Client: The target is a tetratricopeptide repeat protein from Phocaeicola vulgatus: MKKLVLTVMSLCLAVTMWGQTPAGSEWSPQVKQAATMIKENPAKASEAFDELMKGKNKKNTSLLVEIGRAYLDQGKTAEAAEYAQRAKDVNSKCAVAYLLSGDVALKLNDVNKASSDYNQAIYLDENCSEAYFRFLSVRLN

The starting nanobody, numbered sequentially, is: QVQLQESGGGLVQAGGSLRLSCAASGSISSIAIITWYRQAPGKQREWVATMFRPKIIIYASSVEGRFTLSRDNAKNTVYLQMNSLKPEDTAVYYCNLFSPDGDYWGQGTQVTVSS

Co-folded model of the target and the binder:
Amino acid sequence: MKKLVLTVMSLCLAVTMWGQTPAGSEWSPQVKQAATMIKENPAKASEAFDELMKGKNKKNTSLLVEIGRAYLDQGKTAEAAEYAQRAKDVNSKCAVAYLLSGDVALKLNDVNKASSDYNQAIYLDENCSEAYFRFLSVRLN
Amino acid sequence: QVQLQESGGGLVQAGGSLRLSCAASGSISSIAIITWYRQAPGKQREWVATMFRPKIIIYASSVEGRFTLSRDNAKNTVYLQMNSLKPEDTAVYYCNLFSPDGDYWGQGTQVTVSS
């Protein structure tokens, strides 16, 4: 392991031990169910997410962020980016939308956008502990 | 557009103290993130400390308890108080200000700690 990699892994371990952004186990049941189809049947996953976001849920920022995270976990960065942007459009004060947006930017190797998005998440919610460590991990690179 | 200028470096005996200043040419945004880095000759740049908010400051383990990061918004200036200095602290120290407007760096100030 390189010195830089060990530093990043130490920061990730601290965030994991603090438990602020668990994996998909805490997503809504409908997002969890549709997410299982992303890899093998992306068209059905997309259709299920579109249906979920109709009616009462069309402005549900929480669901938009969960869907974006589900796509990102599967390496579907373009789809994750679209859901991150929709979440920010629906609620520009949603810290976890900017956390997702920063993670998408990092996947795209846009370090400046990632840093900016993490800083915005911190501004919106100073208790968003994941954003502090992600910002540091980007800047320590 | 902000310009940063570090000062306060110099030669000091081990166990001594220095106070570095990083003066900004304009107002420092309330959401600006302030970081000090240092770089010794032939080594990679090392993170020293980051202020996310006035009350949220994180230090590298090598300097925790000896260094203190602070800011004075009225003077648009950031400070790094360095106490109990060691020869290992010898480096060029760089101030960084990251804000929505941009990512700004100073030119650096040399700190040399003699044994």
């Amino acid at each position: 392991m390189k010195k830089l990699v060990l530093t990043v892994m130490s920061l990730c371990l601290a965030v994991t031990m603090w438990g602020q952004t668990p994996a998909g186990s805490e997503w809504s049941p409908q997002v969890k169910q549709a997410a299982t189809m992303i890899k093998e049947n992306p068209a059905k996953a997309s259709e299920a997410f579109d249906e979920l976001m109709k009616g009462k849920n069309k402005k549900n920022t929480s669901l938009l962020v969960e869907i974006g995270r589900a796509y990102l976990d599967q390496g579907k960065t373009a789809e994750a980016a679209e859901y991150a942007q929709r979440a920010k459009d629906v609620n520009s004060k949603c810290a976890v939308a900017y956390l997702l947006s920063g993670d998408v930017a990092l996947k795209l190797n846009d370090v400046n956008k990632a840093s900016s998005d993490y800083n915005q998440a911190i501004y919106l919610d100073e208790n968003c502990s994941e954003a502090y460590f992600r910002f540091l991990s980007v800047r320590l690179n | 557009q902000v310009q940063l200028q570090e000062s306060g470096g110099g030669l000091v005996q081990a166990g001594g103290s220095l106070r570095l200043s990083c003066a900004a040419s304009g107002s420092i945004s309330s959401i600006a993130i302030i970081t000090w880095y240092r770089q010794a000759p032939g080594k990679q740049r090392e993170w020293v400390a980051t202020m996310f908010r006035p009350k949220i400051i994180i230090y590298a383990s090598s300097v925790e308890g000896r260094f203190t990061l602070s800011r004075d918004n009225a003077k648009n200036t950031v400070y790094l108080q360095m106490n109990s200095l060691k020869p290992e602290d010898t480096a060029v120290y760089y101030c960084n200000l990251f804000s929505p407007d941009g990512d700004y760096w100073g030119q650096g100030t040399q700190v040399t700690v003699s044994s």

Consultant: Every structure and outcome here is a model's prediction, untested by experiment.

Client: What does Ile33Tyr+Arg53Tyr+Asp103Gly do to complex formation?

Consultant: It is predicted to be strongly disfavoured. Originally, Ile33 in CDR1 rests against target Asn119 and Phe135, Arg53 in CDR2 hydrogen-bonds to target Ile122's backbone, and Asp103 in CDR3 salt-bridges to target Arg139. This candidate has no reliable pose, and no single swap can be blamed.

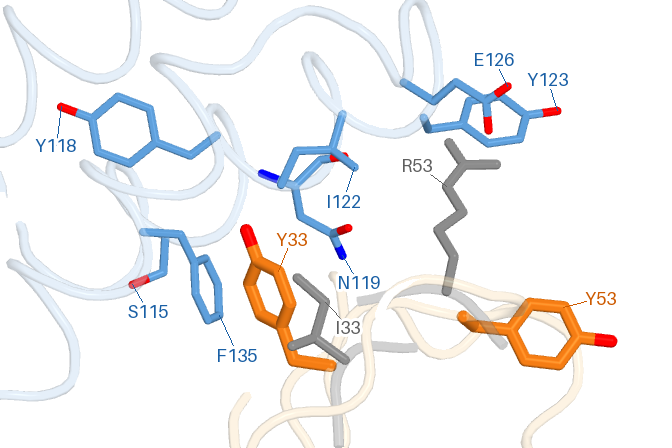
Ile33Tyr and Arg53Tyr overlaid on the earlier pose near target Asn119, Ile122 and Phe135, with old side chains gray, new ones orange and target residues blue. In every panel, a dashed line is a polar contact in that particular model; the text follows the consensus of the predictions, so the two can differ.

Client: Does Phe98Leu weaken or strengthen the association?

Consultant: It weakens the predicted association greatly. Phe98 in CDR3 spans target Ser115, Ser116, Phe135 and Arg139, whereas leucine keeps only Phe135. The binder's Thr50 and Arg53 also lose packing. A flat ring seems to fill this site better than a smaller, branched chain.

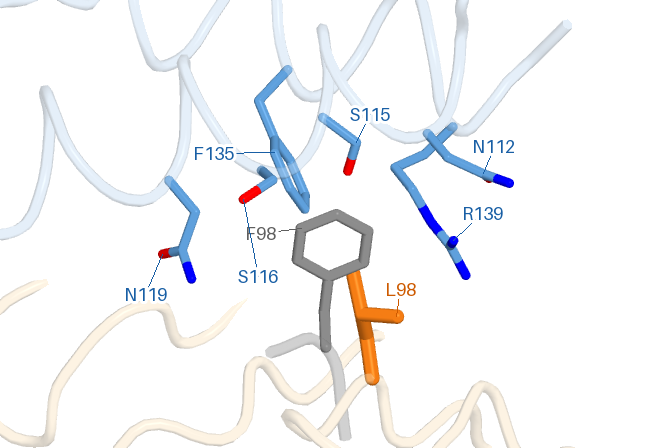
Phe98Leu near target Ser115, Ser116, Phe135 and Arg139.

Client: Is Ser99Ala bad news for binding?

Consultant: No, the prediction is about neutral. Ser99 only grazes target Asn119 and alanine makes no lasting contact, so the hydroxyl probably contributes little. The starting design remains the template.

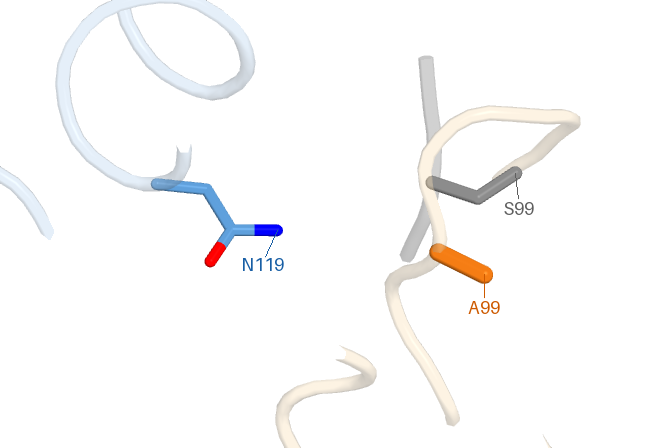
Ser99Ala beside target Asn119.

Client: How does Asn96Thr affect binding strength?

Consultant: Predicted strength decreases. Asn96 hydrogen-bonds to target Arg139, which the shorter threonine apparently cannot reach. The binder's Phe98 also loses contact with target Ser115 and Ser116, so the asparagine may help position CDR3.

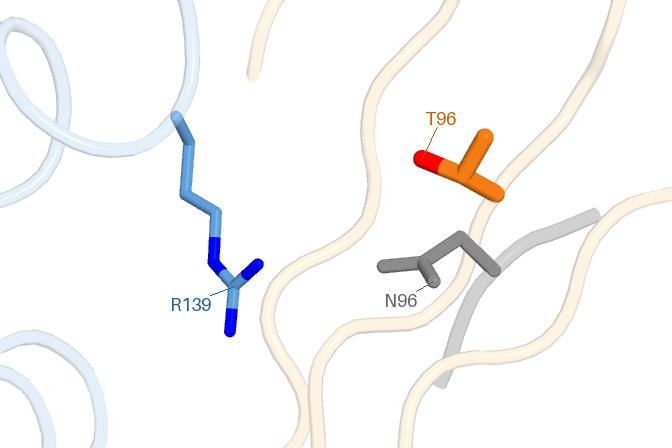
Asn96Thr beside target Arg139.

Client: Which binds more tightly, Asp103Asn or the template?

Consultant: The template, in the model. The salt bridge to target Arg139 becomes a neutral hydrogen bond, and the binder's Asn96 loses its own bond to that arginine. With the shape nearly unchanged, the negative charge is probably what matters.

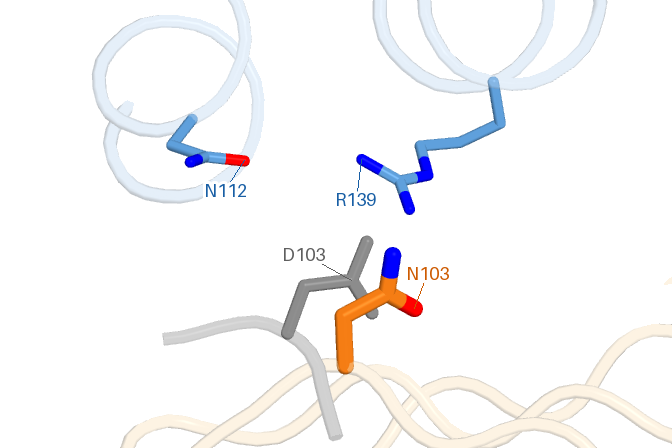
Asp103Asn near target Asn112 and Arg139.

Client: Would Arg53Lys+Ile56Leu+Pro100Arg be a step backward?

Consultant: Yes, predicted binding worsens. Lys53 bonds to target Tyr123's backbone but gives up arginine's bond and packing with target Ile122. Leu56 still lies against target Tyr132, and Arg100 bonds to target Gln120, where proline only brushed target Asn119. The new bonds apparently fail to compensate, though the swaps cannot be separated.

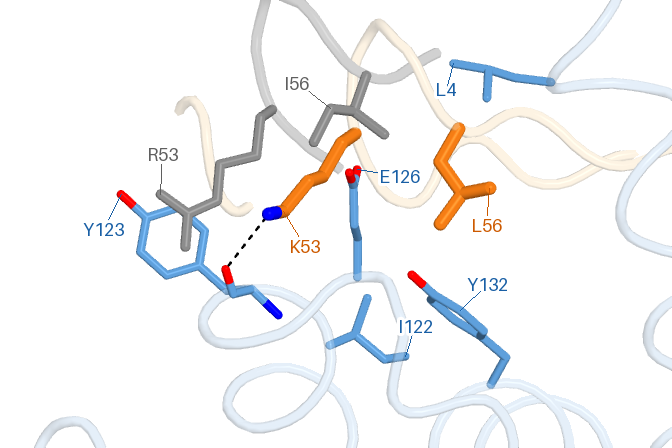
Arg53Lys and Ile56Leu near target Ile122, Tyr123 and Tyr132.

Client: What do you predict for complex formation with Ser30Tyr+Ile31Gln+Pro54Glu?

Consultant: It is predicted to be favoured, and this candidate becomes the template. Tyr30 lies against target Tyr123, where serine had no stable contact. Gln31 keeps isoleucine's packing on that ring and its backbone bond to target Asn119, while its amide adds a bond to target Gln120. Position 54 stays out of steady contact, but the binder's Arg53 and Lys55 gain salt bridges to target Glu126. The credit belongs to the set.

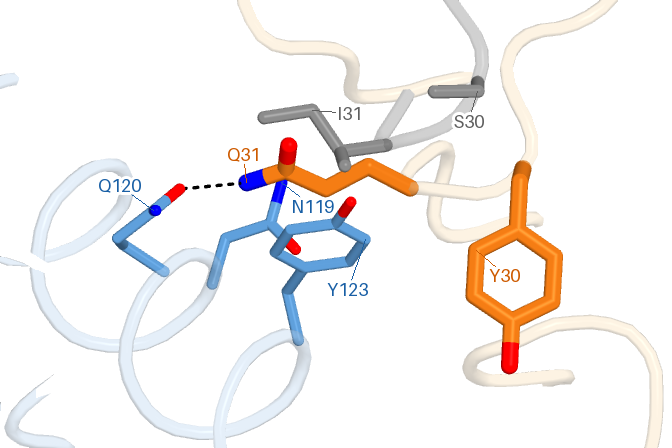
Ser30Tyr and Ile31Gln near target Asn119, Gln120 and Tyr123.

Client: Is the association stronger or weaker with Phe52Gly?

Consultant: Weaker, by prediction. Phe52 in CDR2 sits among target Ile122, Tyr132, Phe135 and Leu136, while glycine hardly reaches Tyr132. Other binder residues both gain and lose contacts, but emptying this hydrophobic patch is the likely cost.

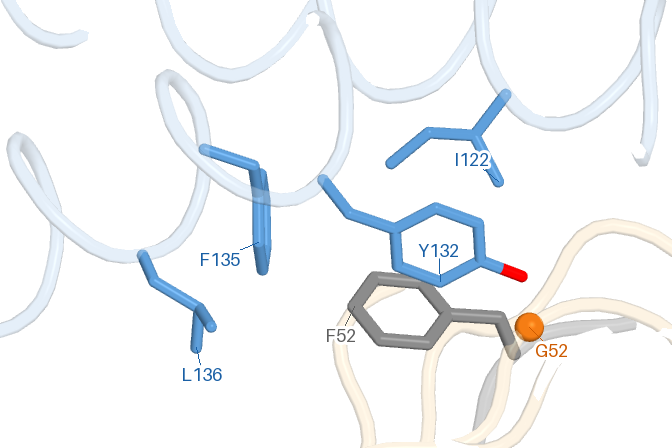
Phe52Gly among target Ile122, Tyr132, Phe135 and Leu136.

Client: Does Lys55His+Phe98Lys+Asp103Glu spell trouble for binding?

Consultant: Yes, predicted binding suffers badly, and no dependable pose emerges. The swaps alter both residues' salt bridges, from position 55 to target Glu126 and from 103 to target Arg139, and replace the ring at 98. Lysine there might be repelled by Arg139, but nothing isolates that effect.

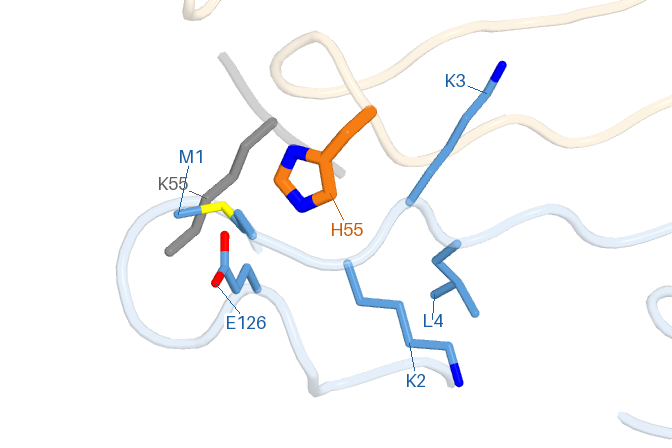
Lys55His near target Met1 to Leu4 and Glu126.

Client: What is the impact of Ile33Tyr+Phe52Val+Ile56Trp on binding strength?

Consultant: Computed strength falls sharply, again without a trustworthy pose. In the template, Ile33 and Phe52 share target Phe135, and Ile56 meets target Tyr132. Enlarging two side chains and shrinking the third may spoil the fit. Both candidates carrying Tyr33 fare poorly, though it is never tried alone.

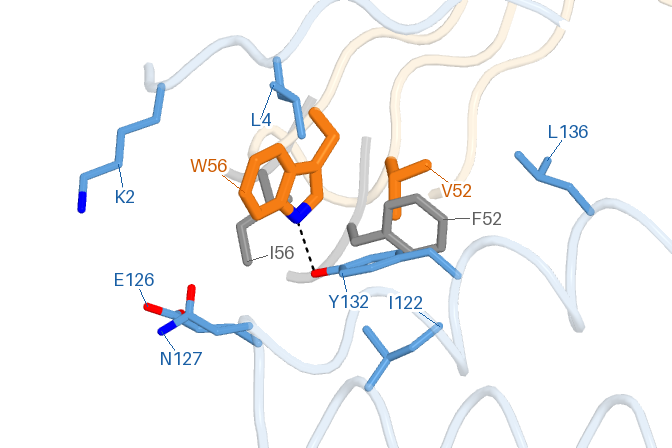
Phe52Val and Ile56Trp near target Ile122, Tyr132 and Leu136.

Client: Between Phe98Trp and the template, which holds the target more tightly?

Consultant: The template, by a wide predicted margin. Tryptophan meets the same target residues as phenylalanine, but the binder shifts. Its Gln31 loses target Gln120 and Tyr123, and its Arg53 stops packing against target Glu126. Together with leucine's result, this suggests a site sized for phenylalanine.

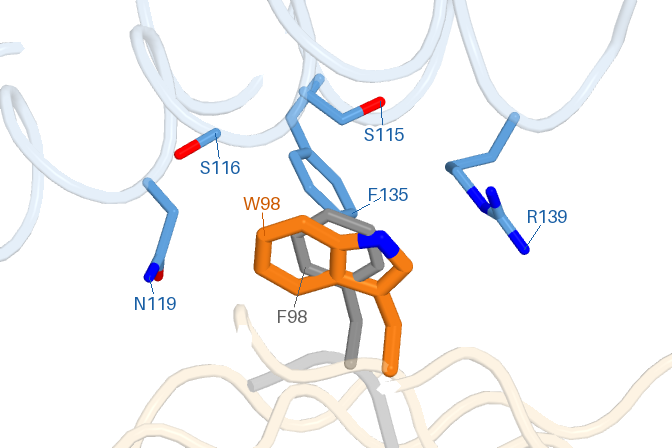
Phe98Trp near target Ser115, Asn119, Phe135 and Arg139.

Client: Does Gln31Met+Ile33Asn+Ile56Asp set the binder back?

Consultant: Yes, predicted binding is much worse. Met31 keeps target Tyr123 but loses the bonds to target Asn119 and Gln120. Asn33 and Asp56 bond to target Asn119 and Tyr132 respectively, while the binder's Tyr30 and Thr50 lose their packing. Polar groups may be poor replacements for isoleucine beside aromatic rings, even when they find partners.

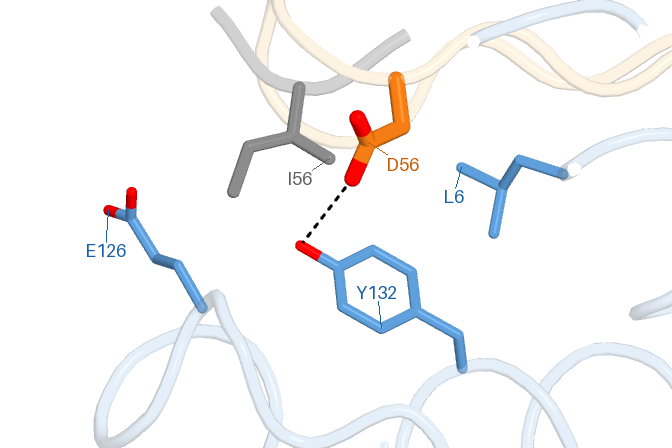
Ile56Asp near target Leu6, Glu126 and Tyr132.

Client: How does complex formation fare with Lys55Ser?

Consultant: It is predicted to be favoured, making this the template. Position 55 gives up its salt bridge to target Glu126, instead nestling against target Lys3 and pairing backbone to backbone with target Leu4. The binder's Arg53 gains bonds to the backbone of target Ile122 and Tyr123. A small, neutral residue may let CDR2 settle beside the target's lysine-bearing N-terminus.

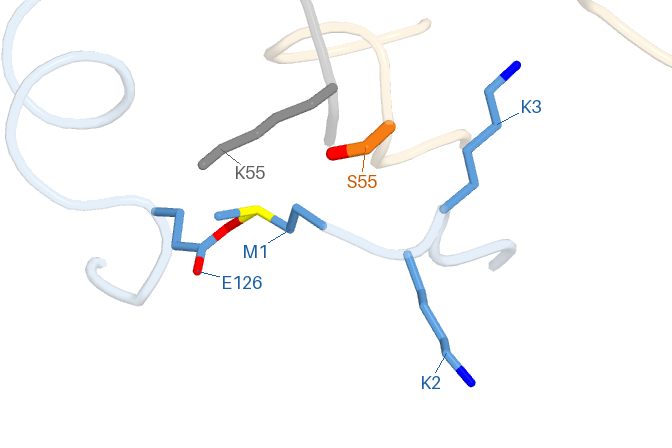
Lys55Ser near target Met1, Lys2, Lys3 and Glu126.

Client: Does Arg53Lys+Tyr59Leu+Pro100Gly strengthen or weaken the association?

Consultant: The model says it weakens it. Lys53 lies against target Ile122 and Tyr123 but lacks arginine's backbone bonds and its salt bridge to target Glu126. Leu59 preserves tyrosine's contacts with the target's N-terminal strand, and position 100 remains marginal. The binder's Asn96 also loses target Arg139. Despite added N-terminal contacts, losing arginine's branched bonding group plausibly costs more.

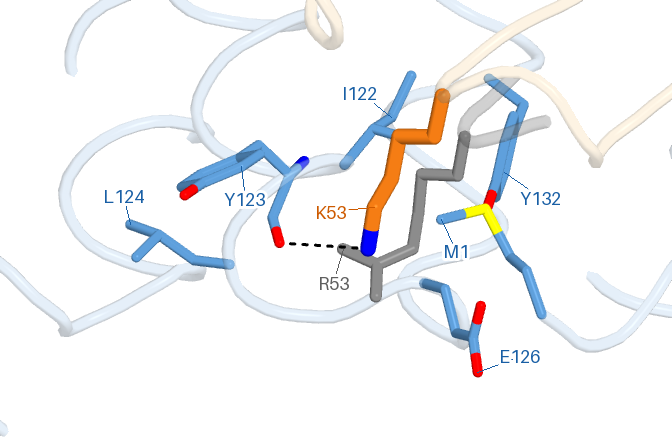
Arg53Lys near target Ile122, Tyr123 and Glu126.

Client: Is Ile34Val+Ile56Val+Ile58Val bad news?

Consultant: No, predicted binding is about the same, and the template stays. Position 34 has no regular contact either way. Val56 keeps target Tyr132 but loses target Leu4, and Val58 leaves target Leu6 and Leu136, just skimming target Leu11. The contacts do not explain why these losses cost so little.

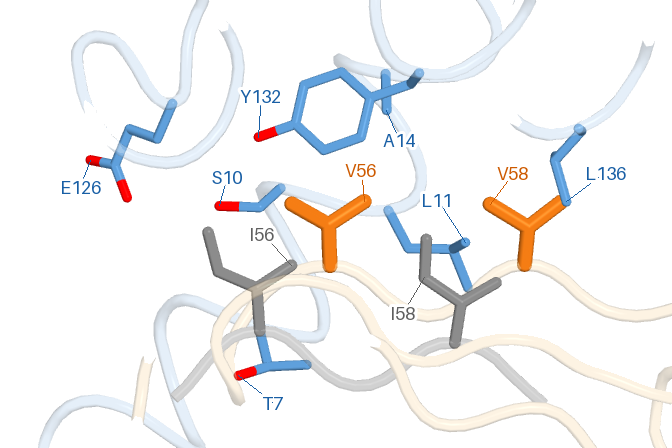
Ile56Val and Ile58Val near target Leu11, Tyr132 and Leu136.

Client: What happens to binding strength with Ile33Val+Arg53Thr+Ile58Asp?

Consultant: It is expected to decrease. Val33 keeps target Phe135 but loses target Asn119. Thr53 reduces arginine's network to a hydrogen bond with target Glu126. Asp58 leaves target Leu6 and Leu136, which are poor partners for a charge. Any of these could contribute.

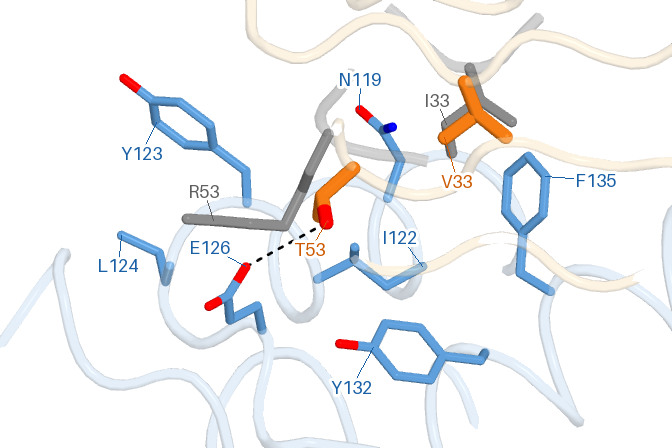
Ile33Val and Arg53Thr near target Asn119, Glu126 and Phe135.

Client: Which binds more tightly, Gln31Ile+Arg53Asn+Ser55Arg or the template?

Consultant: The template is predicted to, by far. Ile31 keeps target Tyr123 and bonds through its backbone to target Asn119, but loses target Gln120. Asn53 only skirts target Ile122, Glu126 and Tyr132. Arg55 keeps the pairing with target Leu4 and takes over the Glu126 salt bridge, which apparently cannot make up for the losses.

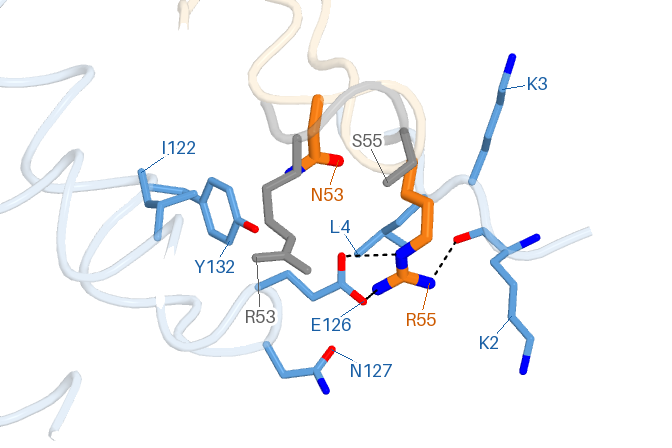
Arg53Asn and Ser55Arg near target Leu4, Ile122 and Glu126.

Client: Which design is best overall?

Consultant: The one carrying Ser30Tyr+Ile31Gln+Pro54Glu+Lys55Ser, with a confidently modelled interface and far better predicted binding than the start: QVQLQESGGGLVQAGGSLRLSCAASGSISYQAIITWYRQAPGKQREWVATMFRESIIIYASSVEGRFTLSRDNAKNTVYLQMNSLKPEDTAVYYCNLFSPDGDYWGQGTQVTVSS

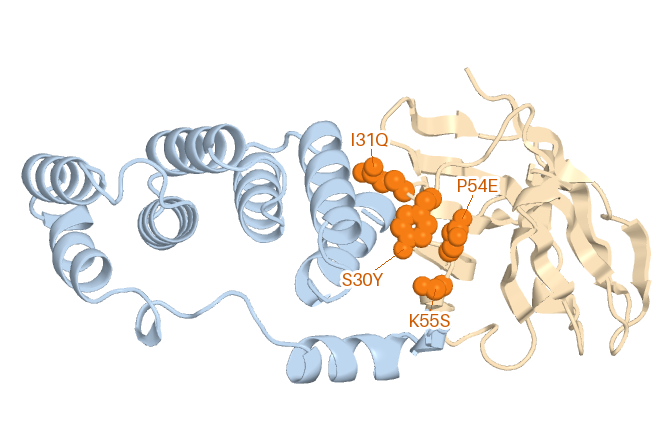
The final complex, with the target pale blue, the binder pale orange and side chains that differ from the start as orange spheres.

Client: What does this target want from a binder?

Consultant: The predictions favour hydrophobic cover for the target's helices: phenylalanine at binder positions 52 and 98 and isoleucine at 33 around target Phe135, with Trp47 and Thr50 against target Leu136. Nonpolar residues suit 56 and 58, where valine appears tolerated.

On the polar side, they favour Asn96 and a negative Asp103 for target Arg139, and Arg53 for target Glu126 and the nearby backbone. Tyr30 and Gln31, favoured as part of a set, cover target Tyr123, with the glutamine also bonding to target Gln120. A small serine suits 55, whose backbone joins those of 57 and 59 in pairing with the target's N-terminal strand.

They argue against resizing the ring at 98, removing the one at 52, shortening Asn96 or neutralizing Asp103. Replacing Arg53, putting tyrosine at 33 or placing aspartate at 56 or 58 also looks unfavourable, although that evidence comes only from combined swaps.